Side-chain changes in a nanobody against RNA polymerase sigma24 factor

A lone tryptophan stands out at this site on the RNA polymerase sigma24 factor from Mycobacteriales. It is the only aromatic residue on a surface that also includes small hydrophobic side chains, an arginine-bearing loop and a strongly acidic stretch. Every structure and outcome here is computed, and none of the estimated effects on binding has been checked by experiment.

Target sequence, possibly one domain of the protein: MSETAEDEALLVAALRAGDERAFARLVDRYAPSMLRVARGYVPSHEVAEDVVQETWIALFGGISKFEGRSSVRTWLFAVLVNIAKNRGVRERRTSEGSNDSTKTVDSRRFRPANDPEWPGHWREEAEPSPFPDTPEGSALGAELVAVAQREIDRLPERQRVVVTMRDVLGLDSDEVCELLDLSVGNQRVLLHRGRSMVRAALESYLQEEGR

Starting nanobody: QVQLQESGGGLVQPGGSLRLSCAASGFTFSDHSMYWVRQAPEKGLEWVSTIKSDGSNKYYKDSVKGRFTVSRDNAKNTLYLQMNSLKPEDAAQYYCAKRKPGGTNYLGPLEEALYRGQGTQVTVSS

Modelled complex:
């Protein structure tokens, strides 16, 4: 699950060498999350697929310029968000978009001593554990992951993007604020709301399974 | 207002060591990744190191990896750079840096993306 610094260096070297297997693994790993994030900026699945395709082309042409200031993952999603934002602006102009401005809330009002919705795993930004504690690799664990992913797909757009970046991709708070140009407080509100909906869906699933 | 104050530079021999410090104020230090950048005469601003907000992940320019160690003390609002095995090519003005709101640290020029302090000079004489 976690990648080491050595694994990152090997990945970068392979990508720079044009290693098709390294690119294929990157696509398999990130394409679903890329689609989830792109769909937060553009009006349709087809446009989101175009954005994802453009991002891969840009990565392929730009990997020689990657300096290692961040992980390849973070850099990939920076490129994606940049492309998605630009495309979303163009799409809104043609559709007379219903862009709903989100009120920004000061983050300090949403920093409780504890997050009551989730045990301590959600408070550790360095630990990419977006789901409740269960044994990983178990049949129940795999089903809980599937339920969570379906509920993430049903979240309101901005909540989906934030939850995907923080809890599925494991990006830290500062990275997400930077990528999405959010205040710390606004990110926390969106994350809390998204997590609450996912938790409710998981709790409902577990109750049903306990028949 | 963001304030960053670097210290700890000086003159050292090749192979020597220095420890840079940066006192930060005017923002919630523990919420932000921090950066070291440097600038040698007649060169542009060069990224040296990144440390994430909780200190968990650290990144280094290839030429300093294994010789430099970035660290932070969030209780003291202080960023550090331990520089060992210094080489003449490490001589530069070193800056502590923080991302500007709306900045694109990953895709654009560093000068436009970062607040930086006044810097501290590191000189390596043979």
């Amino acid at each position: 699950m976690s990648e080491t610094a050595e694994d990152e260096a090997l990945l970068v070297a392979a990508l720079r060498a044009g290693d098709e297997r390294a690119f294929a693994r990157l696509v398999d790993r990130y394409a679903p999350s890329m689609l989830r994030v792109a769909r937060g900026y553009v009006p349709s699945h087809e446009v989101a697929e175009d954005v994802v395709q453009e991002t891969w082309i840009a990565l392929f042409g730009g990997i020689s310029k990657f300096e290692g200031r961040s992980s390849v993952r973070t850099w990939l999603f920076a490129v994606l968000v940049n492309i998605a934002k630009n495309r979303g602006v163009r799409e809104r102009r043609t559709s007379e978009g219903s862009n709903d401005s989100t009120k920004t809330v000061d983050s300090r009002r949403f920093r409780p001593a504890n997050d009551p919705e989730w045990p301590g795993h959600w408070r550790e930004e360095a630990e990419p554990s977006p789901f409740p504690d269960t044994p990983e690799g178990s049949a129940l664990g795999a089903e809980l992951v599937a339920v969570a992913q379906r509920e993430i797909d049903r979240l309101p757009e901005r909540q989906r993007v934030v939850v995907t970046m923080r809890d599925v991709l494991g990006l830290d708070s500062d990275e997400v604020c930077e990528l999405l140009d959010l205040s710390v407080g606004n990110q926390r509100v969106l994350l809390h709301r998204g997590r609450s909906m996912v938790r409710a869906a998981l709790e409902s699933y577990l109750q049903e399974e306990g028949r | 207002q963001v304030q960053l104050q670097e210290s700890g530079g000086g003159l050292v021999q090749p192979g020597g060591s220095l420890r840079l410090s940066c006192a930060a104020s005017g923002f919630t230090f523990s919420d932000h990744s921090m950066y070291w950048v440097r600038q040698a005469p007649e060169k542009g601003l060069e990224w040296v190191s990144t440390i994430k907000s909780d200190g968990s992940n650290k990144y280094y320019k290839d030429s300093v990896k294994g010789r430099f160690t970035v660290s932070r003390d969030n209780a003291k609002n202080t960023l550090y750079l331990q520089m060992n095995s210094l080489k003449p090519e490490d001589a530069a003005q070193y800056y502590c840096a923080k991302r500007k709101p709306g900045g694109t640290n990953y895709l654009g020029p560093l000068e436009e993306a970062l607040y930086r302090g006044q810097g501290t000079q590191v000189t390596v004489s043979s």

Numbering is sequential along each chain and follows no antibody scheme. In the starting model, the binder's CDR3 places Asn105 and Tyr106 against target Glu178, and Leu107 against target Ala78 and Val79. Binder Trp47, Tyr59 and Leu110 gather around target Arg69, while binder Lys52 forms a salt bridge with target Glu175. Each round changes the baseline, meaning the best nanobody so far.

1. Tyr106 to Gly and Leu107 to Gly, both in CDR3, are predicted to weaken binding greatly. The tyrosine lies against target Ser70, Thr74, Ala78, Glu178 and Leu179, and the leucine covers target Ala78 and Val79. Without these side chains the nanobody has no reliable pose. Lost packing and a floppier loop are both plausible causes, and the starting design remains the baseline.

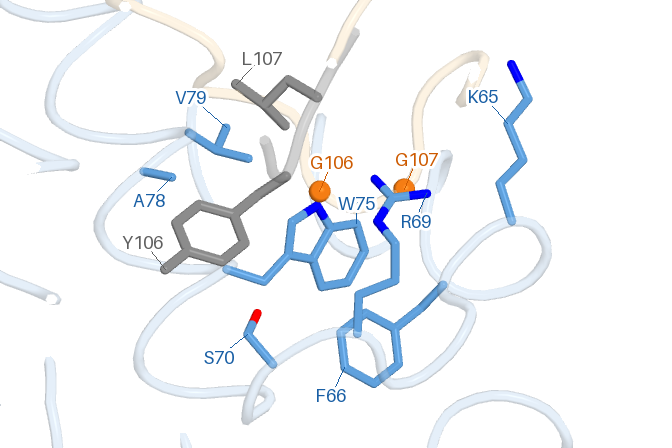
Tyr106 to Gly and Leu107 to Gly, with old side chains in gray, new ones in orange and target residues, including Ser70, Trp75, Ala78 and Val79, in blue. Here and below, any dashes link polar atoms that lie close in one sampled model; some don't hold up in repeat predictions, and the text doesn't count them.

2. Thr28 to Tyr in CDR1, with Tyr106 to Asn in CDR3, gives a poorer predicted binder. Thr28 has no lasting contact with the target, whereas Tyr106 packs broadly and hydrogen bonds to target Glu178. The variant cannot be placed with confidence. Trading the ring for a small polar amide is the likelier cause, although the changes are not separated and neither is kept.

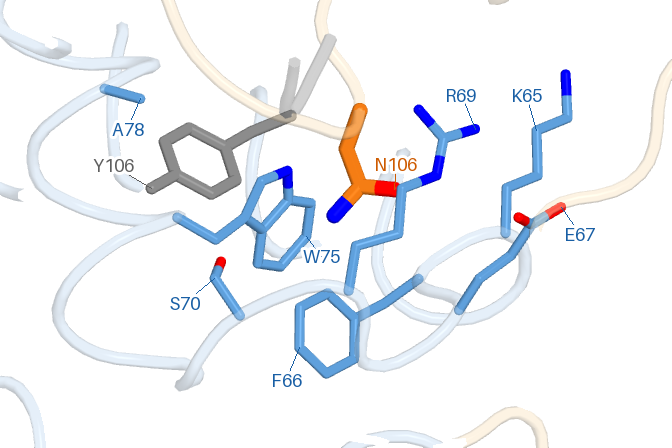
Tyr106 to Asn, shown with target Arg69, Ser70, Trp75 and Ala78.

3. Gly102 to Lys in CDR3 underperforms in silico. The glycine backbone hydrogen bonds to target Asp181, and although a lysine might seem a natural partner for that acid, the variant has no dependable pose. The loop may need glycine's small size or unusual backbone freedom here, so Gly102 stays.

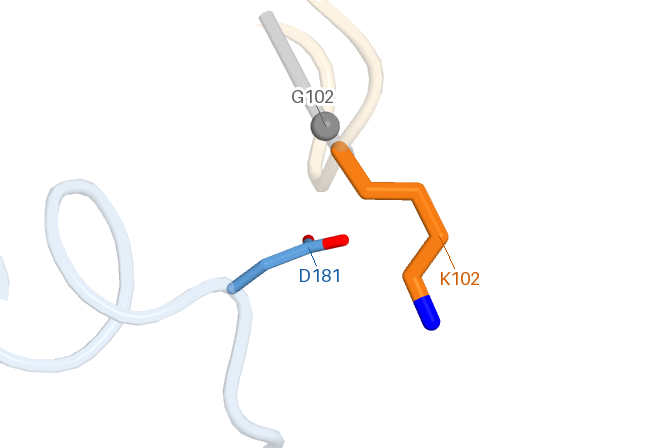
Gly102 to Lys beside target Asp181, with the variant laid onto the baseline pose.

4. Gly103 to Ser, the next position in CDR3, leaves predicted binding about the same. The glycine only grazes target Glu178, and the serine finds no steady partner. Binder Asn105 loses its backbone hydrogen bond to target Arg69 without evident cost. A small side chain seems tolerable here, but the change is not adopted.

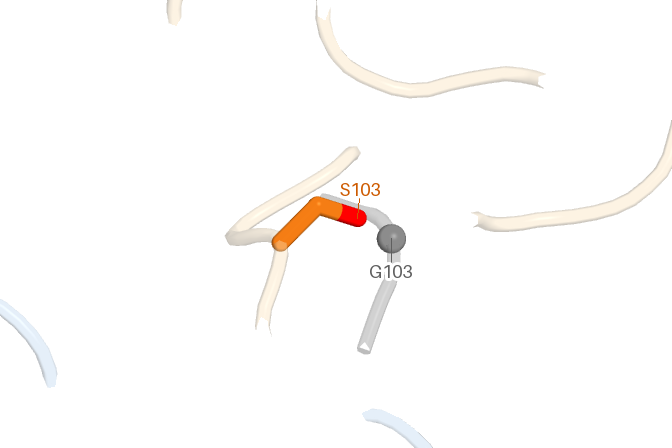
Gly103 to Ser, with no target residue near enough to draw.

5. With Asn105 to Ala and Leu107 to Phe in CDR3, the modelled interface improves. Alanine gives up the asparagine's contacts with target Glu178 but retains the backbone hydrogen bond to target Arg69. Phenylalanine still covers target Ala78 and Val79 and extends to Trp75 and Asn82 on the same helix. Binder Gly108 also gains a backbone hydrogen bond to Arg69, and binder Ser53 settles against target Asp174. Broader aromatic packing may outweigh the lost polar contacts, but this round cannot divide the credit. Both changes enter the baseline.

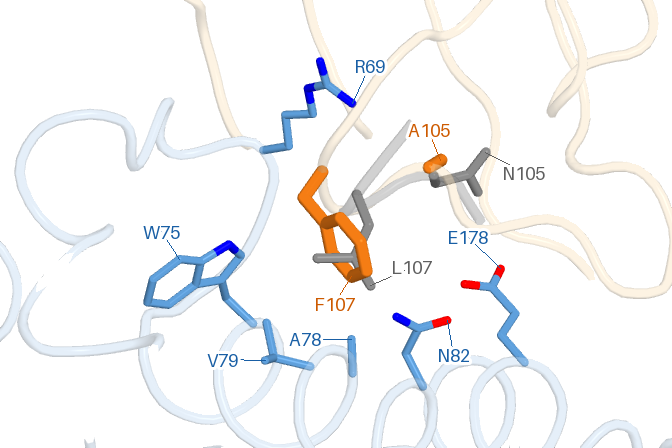
Asn105 to Ala and Leu107 to Phe among target Arg69, Trp75, Ala78, Val79, Asn82 and Glu178.

6. The variant with Ala105 to Ser is predicted to bind better. Serine keeps the backbone hydrogen bond to target Arg69 and restores backbone and side-chain hydrogen bonding to target Glu178. Packing against target Asp174 meanwhile passes from binder Ser53 to Lys52. A hydroxyl is a compact donor for a carboxylate, which probably explains the gain over alanine's methyl group. Ser105 is carried forward.

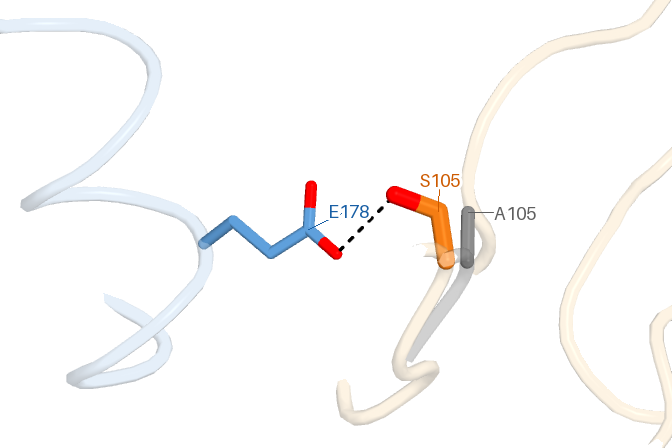
Ala105 to Ser next to target Glu178.

7. Gly102 to Asn and Leu110 to Trp, both in CDR3, make the modelled interface deteriorate sharply. In the baseline, the glycine backbone bonds to target Asp181 and the leucine rests on target Arg69. No trustworthy pose emerges for the variant. Replacing Gly102 is suspect after round 3, but the bulky tryptophan could also crowd the target loop. Both are discarded.

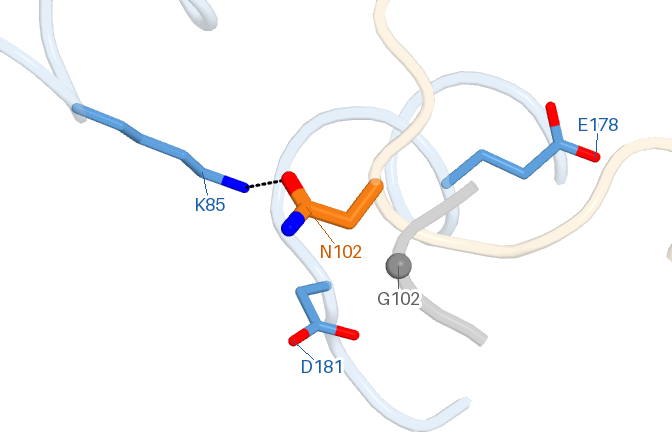
Gly102 to Asn with target Lys85, Glu178 and Asp181.

8. Thr50 to Ile in CDR2 and Arg99 to Asn in CDR3 are predicted to weaken binding. Either residue at position 50 merely brushes target Arg69. Arg99 forms salt bridges with target Glu178 and Asp181, whereas the neutral asparagine only packs and hydrogen bonds with Glu178. Binder Tyr35 also loses its hydrogen bond to Glu178, and binder Tyr59 leaves target Arg69 and Ser70. A new backbone bond from binder Gly103 to Glu178 apparently cannot cover these losses, and the baseline stands.

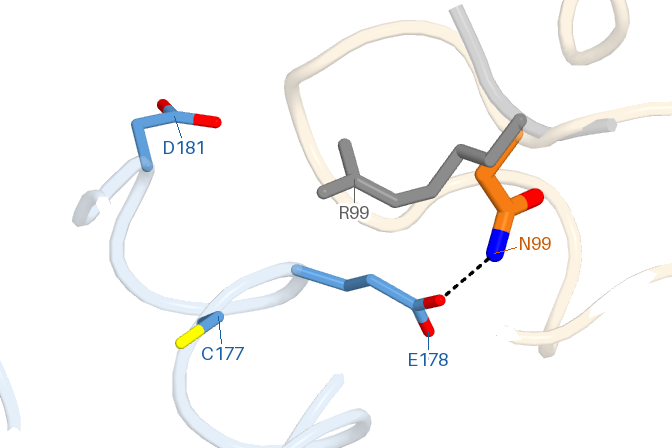
Arg99 to Asn near target Cys177, Glu178 and Asp181.

9. Ser53 to Asp in CDR2, paired with Gly103 to Arg in CDR3, yields a far poorer predicted binder. Ser53 hydrogen bonds to target Asp174, so an aspartate would bring like charges together. Arginine adds considerable bulk where Gly103 skims target Glu178. Either could be disruptive, but the variant's placement is too uncertain to tell, and neither is retained.

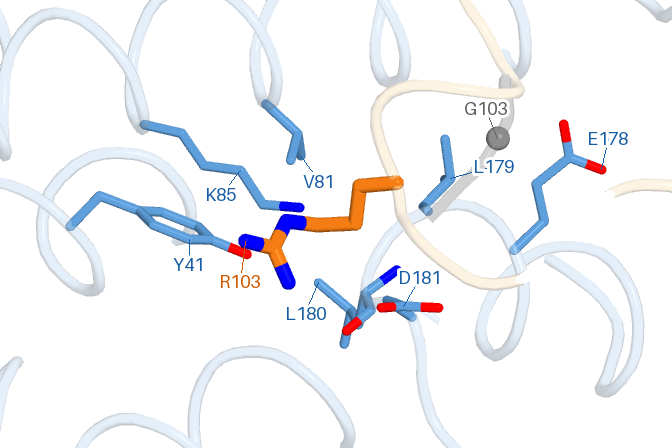
Gly103 to Arg laid onto the baseline pose, with target residues including Lys85, Glu178, Leu179 and Asp181.

10. The combination of Ser105 to Gly and Phe107 to Gly underperforms badly in silico. It strips CDR3 of the hydroxyl that bonds to target Glu178 and the ring that meets the helix around target Trp75, leaving no convincing pose. Extra glycines may also make the loop harder to hold in shape. The baseline is unchanged.

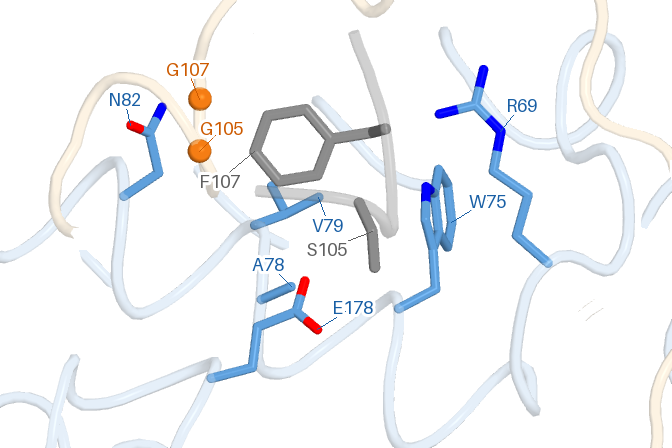
Ser105 to Gly and Phe107 to Gly laid onto the baseline pose, with target Arg69, Trp75, Ala78 and Glu178.

11. With Tyr106 to Leu and Phe107 to Ile, the nanobody is predicted to bind worse. Leucine preserves much of the tyrosine's packing but loses target Ser70 and the hydrogen bond to target Glu178. Isoleucine reaches target Ala78 and Asn82 but misses Trp75 and Val79. Although binder Thr104 picks up a hydrogen bond to Glu178, the aliphatic pair seems to cover this surface less well than the rings, which stay.

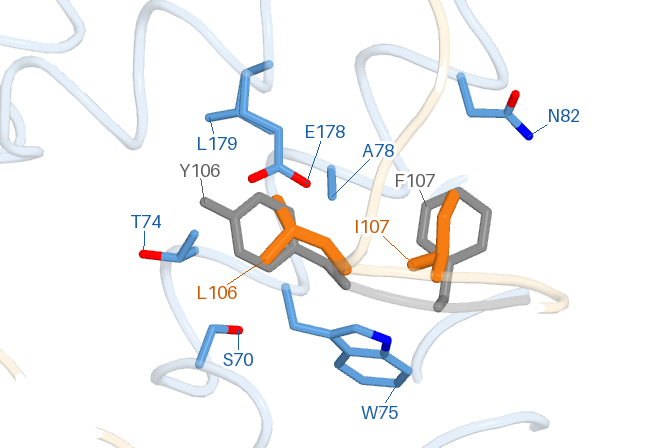
Tyr106 to Leu and Phe107 to Ile against target Ser70, Thr74, Trp75, Ala78, Asn82, Glu178 and Leu179.

12. Phe107 to Leu and Gly108 to Arg in CDR3 are predicted to weaken binding severely. Leucine falls short of target Trp75, and arginine makes only glancing contact with target Arg69, where the glycine had a backbone hydrogen bond. Binder Tyr35, Lys52 and Tyr59 also lose contacts, though Gly103 gains a backbone bond to target Glu178. Reduced packing and repulsion between the arginines could both contribute. The pair is dropped.

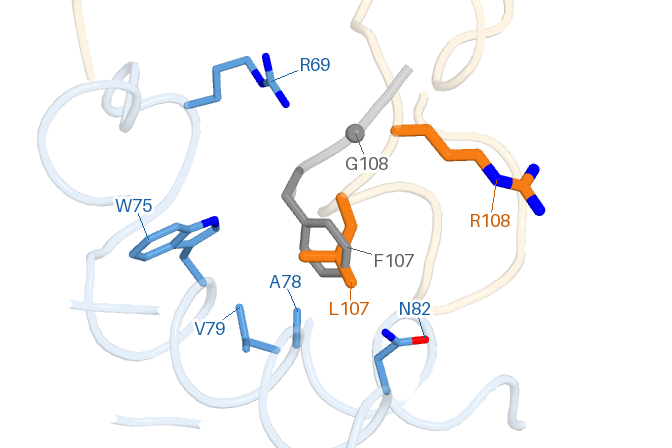
Phe107 to Leu and Gly108 to Arg with target Arg69, Trp75, Ala78, Val79 and Asn82.

13. After Arg99 to Lys and Gly102 to Thr in CDR3, the modelled interface deteriorates greatly. The original residues engage target Glu178 and Asp181, while the variant has no reliable pose. Lysine preserves the positive charge, so suspicion falls more on the branched threonine, consistent with the earlier replacements of Gly102. Neither change is isolated here, and neither is kept.

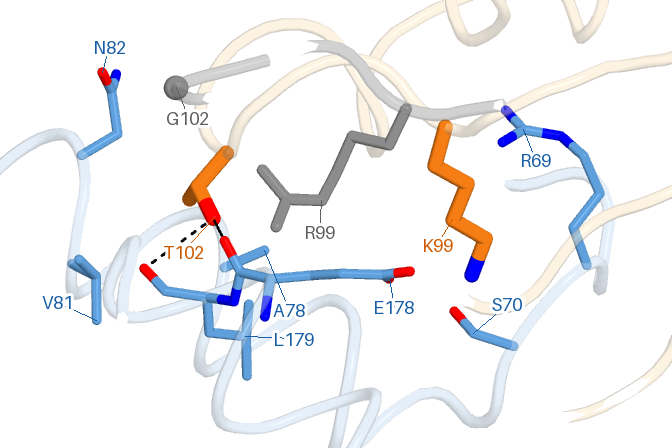
Arg99 to Lys and Gly102 to Thr, with target residues including Arg69, Asn82, Glu178 and Leu179.

14. Tyr35 to Arg in CDR1 and Arg99 to Pro in CDR3 together outperform the baseline in silico. Arg35 replaces the tyrosine's hydrogen bond to target Glu178 with a salt bridge, while Pro99 gives up the old arginine's salt bridges but still rests against Glu178. In effect, that acid gets its positive partner from another loop, and proline may stiffen CDR3. Binder Trp47 gains packing with target Glu67, and binder Thr50 bonds to the backbone of target Arg69. At target Asp174, binder Ser53 gains packing as Ser33 and Lys52 lose contact, and binder Gly102 no longer bonds to target Asp181. The changes share the credit and both join the baseline.

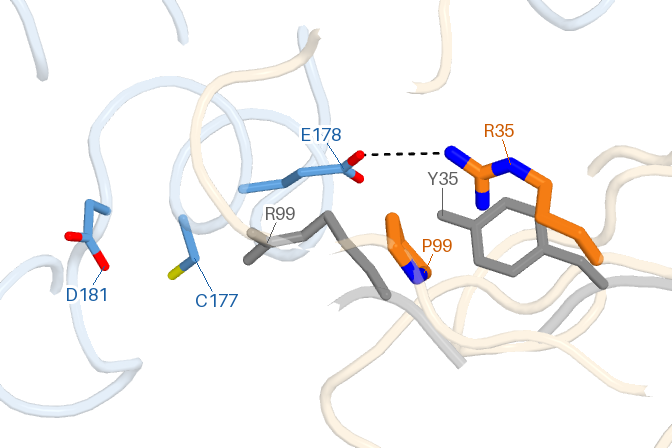
Tyr35 to Arg and Arg99 to Pro near target Cys177, Glu178 and Asp181.

15. Phe107 to Leu on its own produces a much poorer predicted binder. Leucine still meets target Ala78, Val79 and Asn82, but not Trp75. The contacts just gained by binder Trp47, Thr50 and Ser53 vanish while Ser33 and Gly103 make new ones, suggesting a shift in how the nanobody sits. The ring's reach to the tryptophan probably matters, and Phe107 remains.

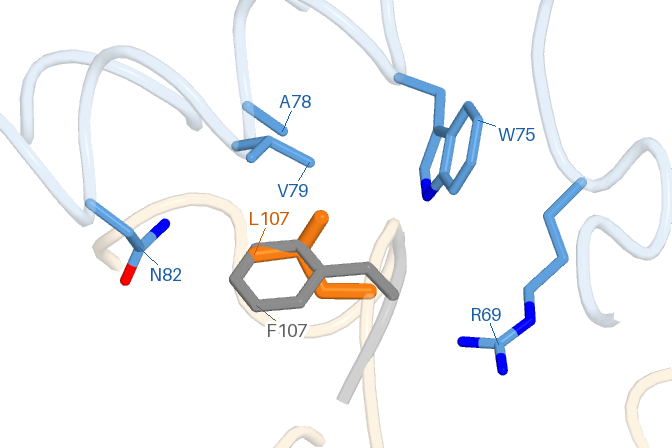
Phe107 to Leu beside target Arg69, Trp75, Ala78, Val79 and Asn82.

16. Tyr106 to Phe performs about level with the baseline in silico. The hydrogen bond to target Glu178 goes, but the ring still lies against target Ser70, Thr74, Ala78, Glu178 and Leu179. The hydroxyl therefore appears dispensable, perhaps because binder Arg35 and Ser105 already satisfy the carboxylate. The baseline keeps tyrosine.

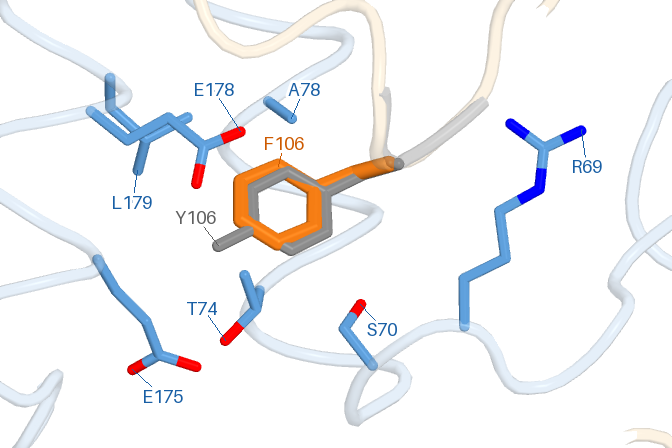
Tyr106 to Phe among target Ser70, Thr74, Ala78, Glu178 and Leu179.

17. With Tyr106 to Gly alone, the nanobody is predicted to bind far worse. The ring spanning target Thr74 and Ala78 on one helix and Glu178 and Leu179 on another is gone, and no dependable pose remains. Read alongside round 16, this points to the ring as the useful part of the residue. The change is rejected.

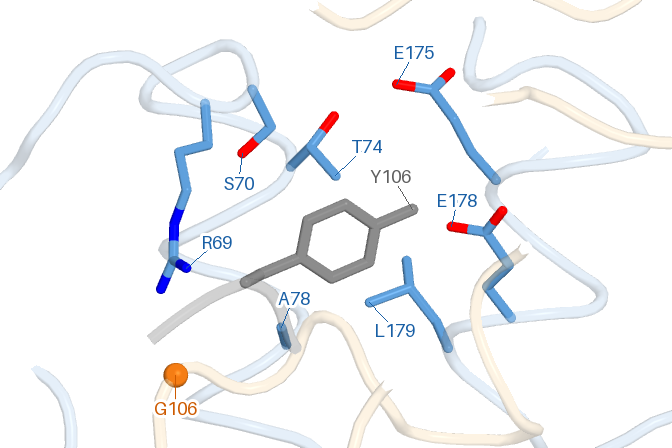
Tyr106 to Gly with target Ser70, Thr74, Ala78, Glu178 and Leu179.

18. Phe107 to Gly underperforms by a wide margin in silico. Broad packing against target Trp75, Ala78, Val79 and Asn82 shrinks to faint contact with target Arg69 and Trp75. Binder Ser105 also loses its hydrogen bond to target Glu178, so the ring may help position its CDR3 neighbours as well. Phenylalanine stays.

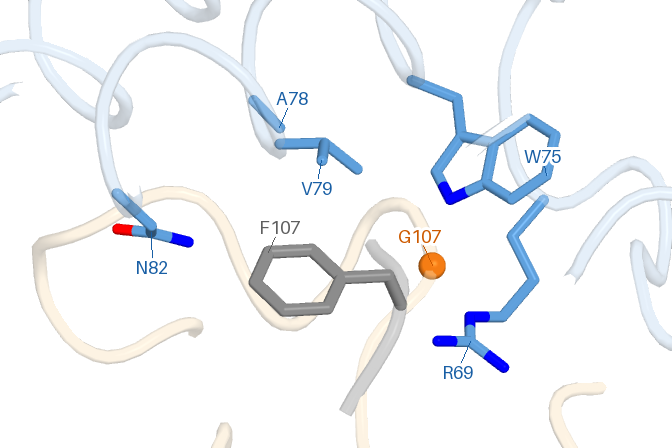
Phe107 to Gly beside target Arg69, Trp75, Ala78, Val79 and Asn82.

The best design overall comes from round 14 and is predicted to bind far better than the start. It carries Tyr35 to Arg, Arg99 to Pro, Asn105 to Ser and Leu107 to Phe.

Final nanobody: QVQLQESGGGLVQPGGSLRLSCAASGFTFSDHSMRWVRQAPEKGLEWVSTIKSDGSNKYYKDSVKGRFTVSRDNAKNTLYLQMNSLKPEDAAQYYCAKPKPGGTSYFGPLEEALYRGQGTQVTVSS

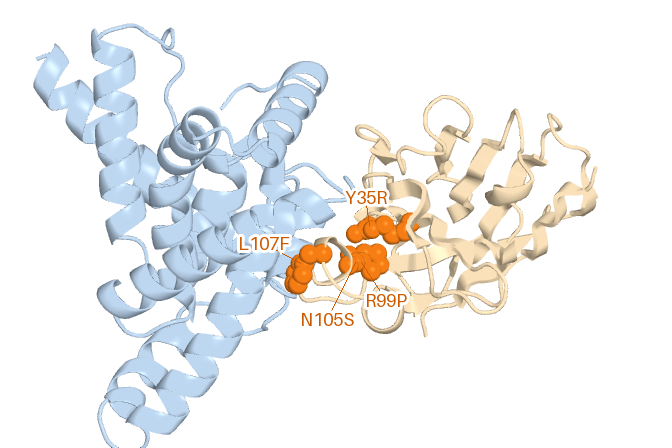
The whole final complex, with the target in pale blue, the binder in pale orange and side chains that differ from the start as orange spheres.

Against this target, the predictions favor neighbouring aromatic residues in CDR3. Binder position 106 takes tyrosine or phenylalanine to span the target helices, and position 107 does best with phenylalanine, which reaches target Trp75. Target Glu178 is best served by a small hydrogen bond donor, serine, at binder position 105 and by a nearby positive charge, with Arg35 and Pro99 favored as a pair. Around this core, the best model has binder Trp47, Thr50, Tyr59, Gly108 and Leu110 holding the target's Arg69 loop, binder Lys52 pairing with target Asp172 and Glu175, and binder Ser53 bonding to target Asp174.

The predictions argue against small or aliphatic replacements for either ring, and against replacing Gly102, even with a charge that looks complementary. An acid at binder position 53, arginine at 103 or 108 and tryptophan at 110 also look risky, although each is seen only alongside another change.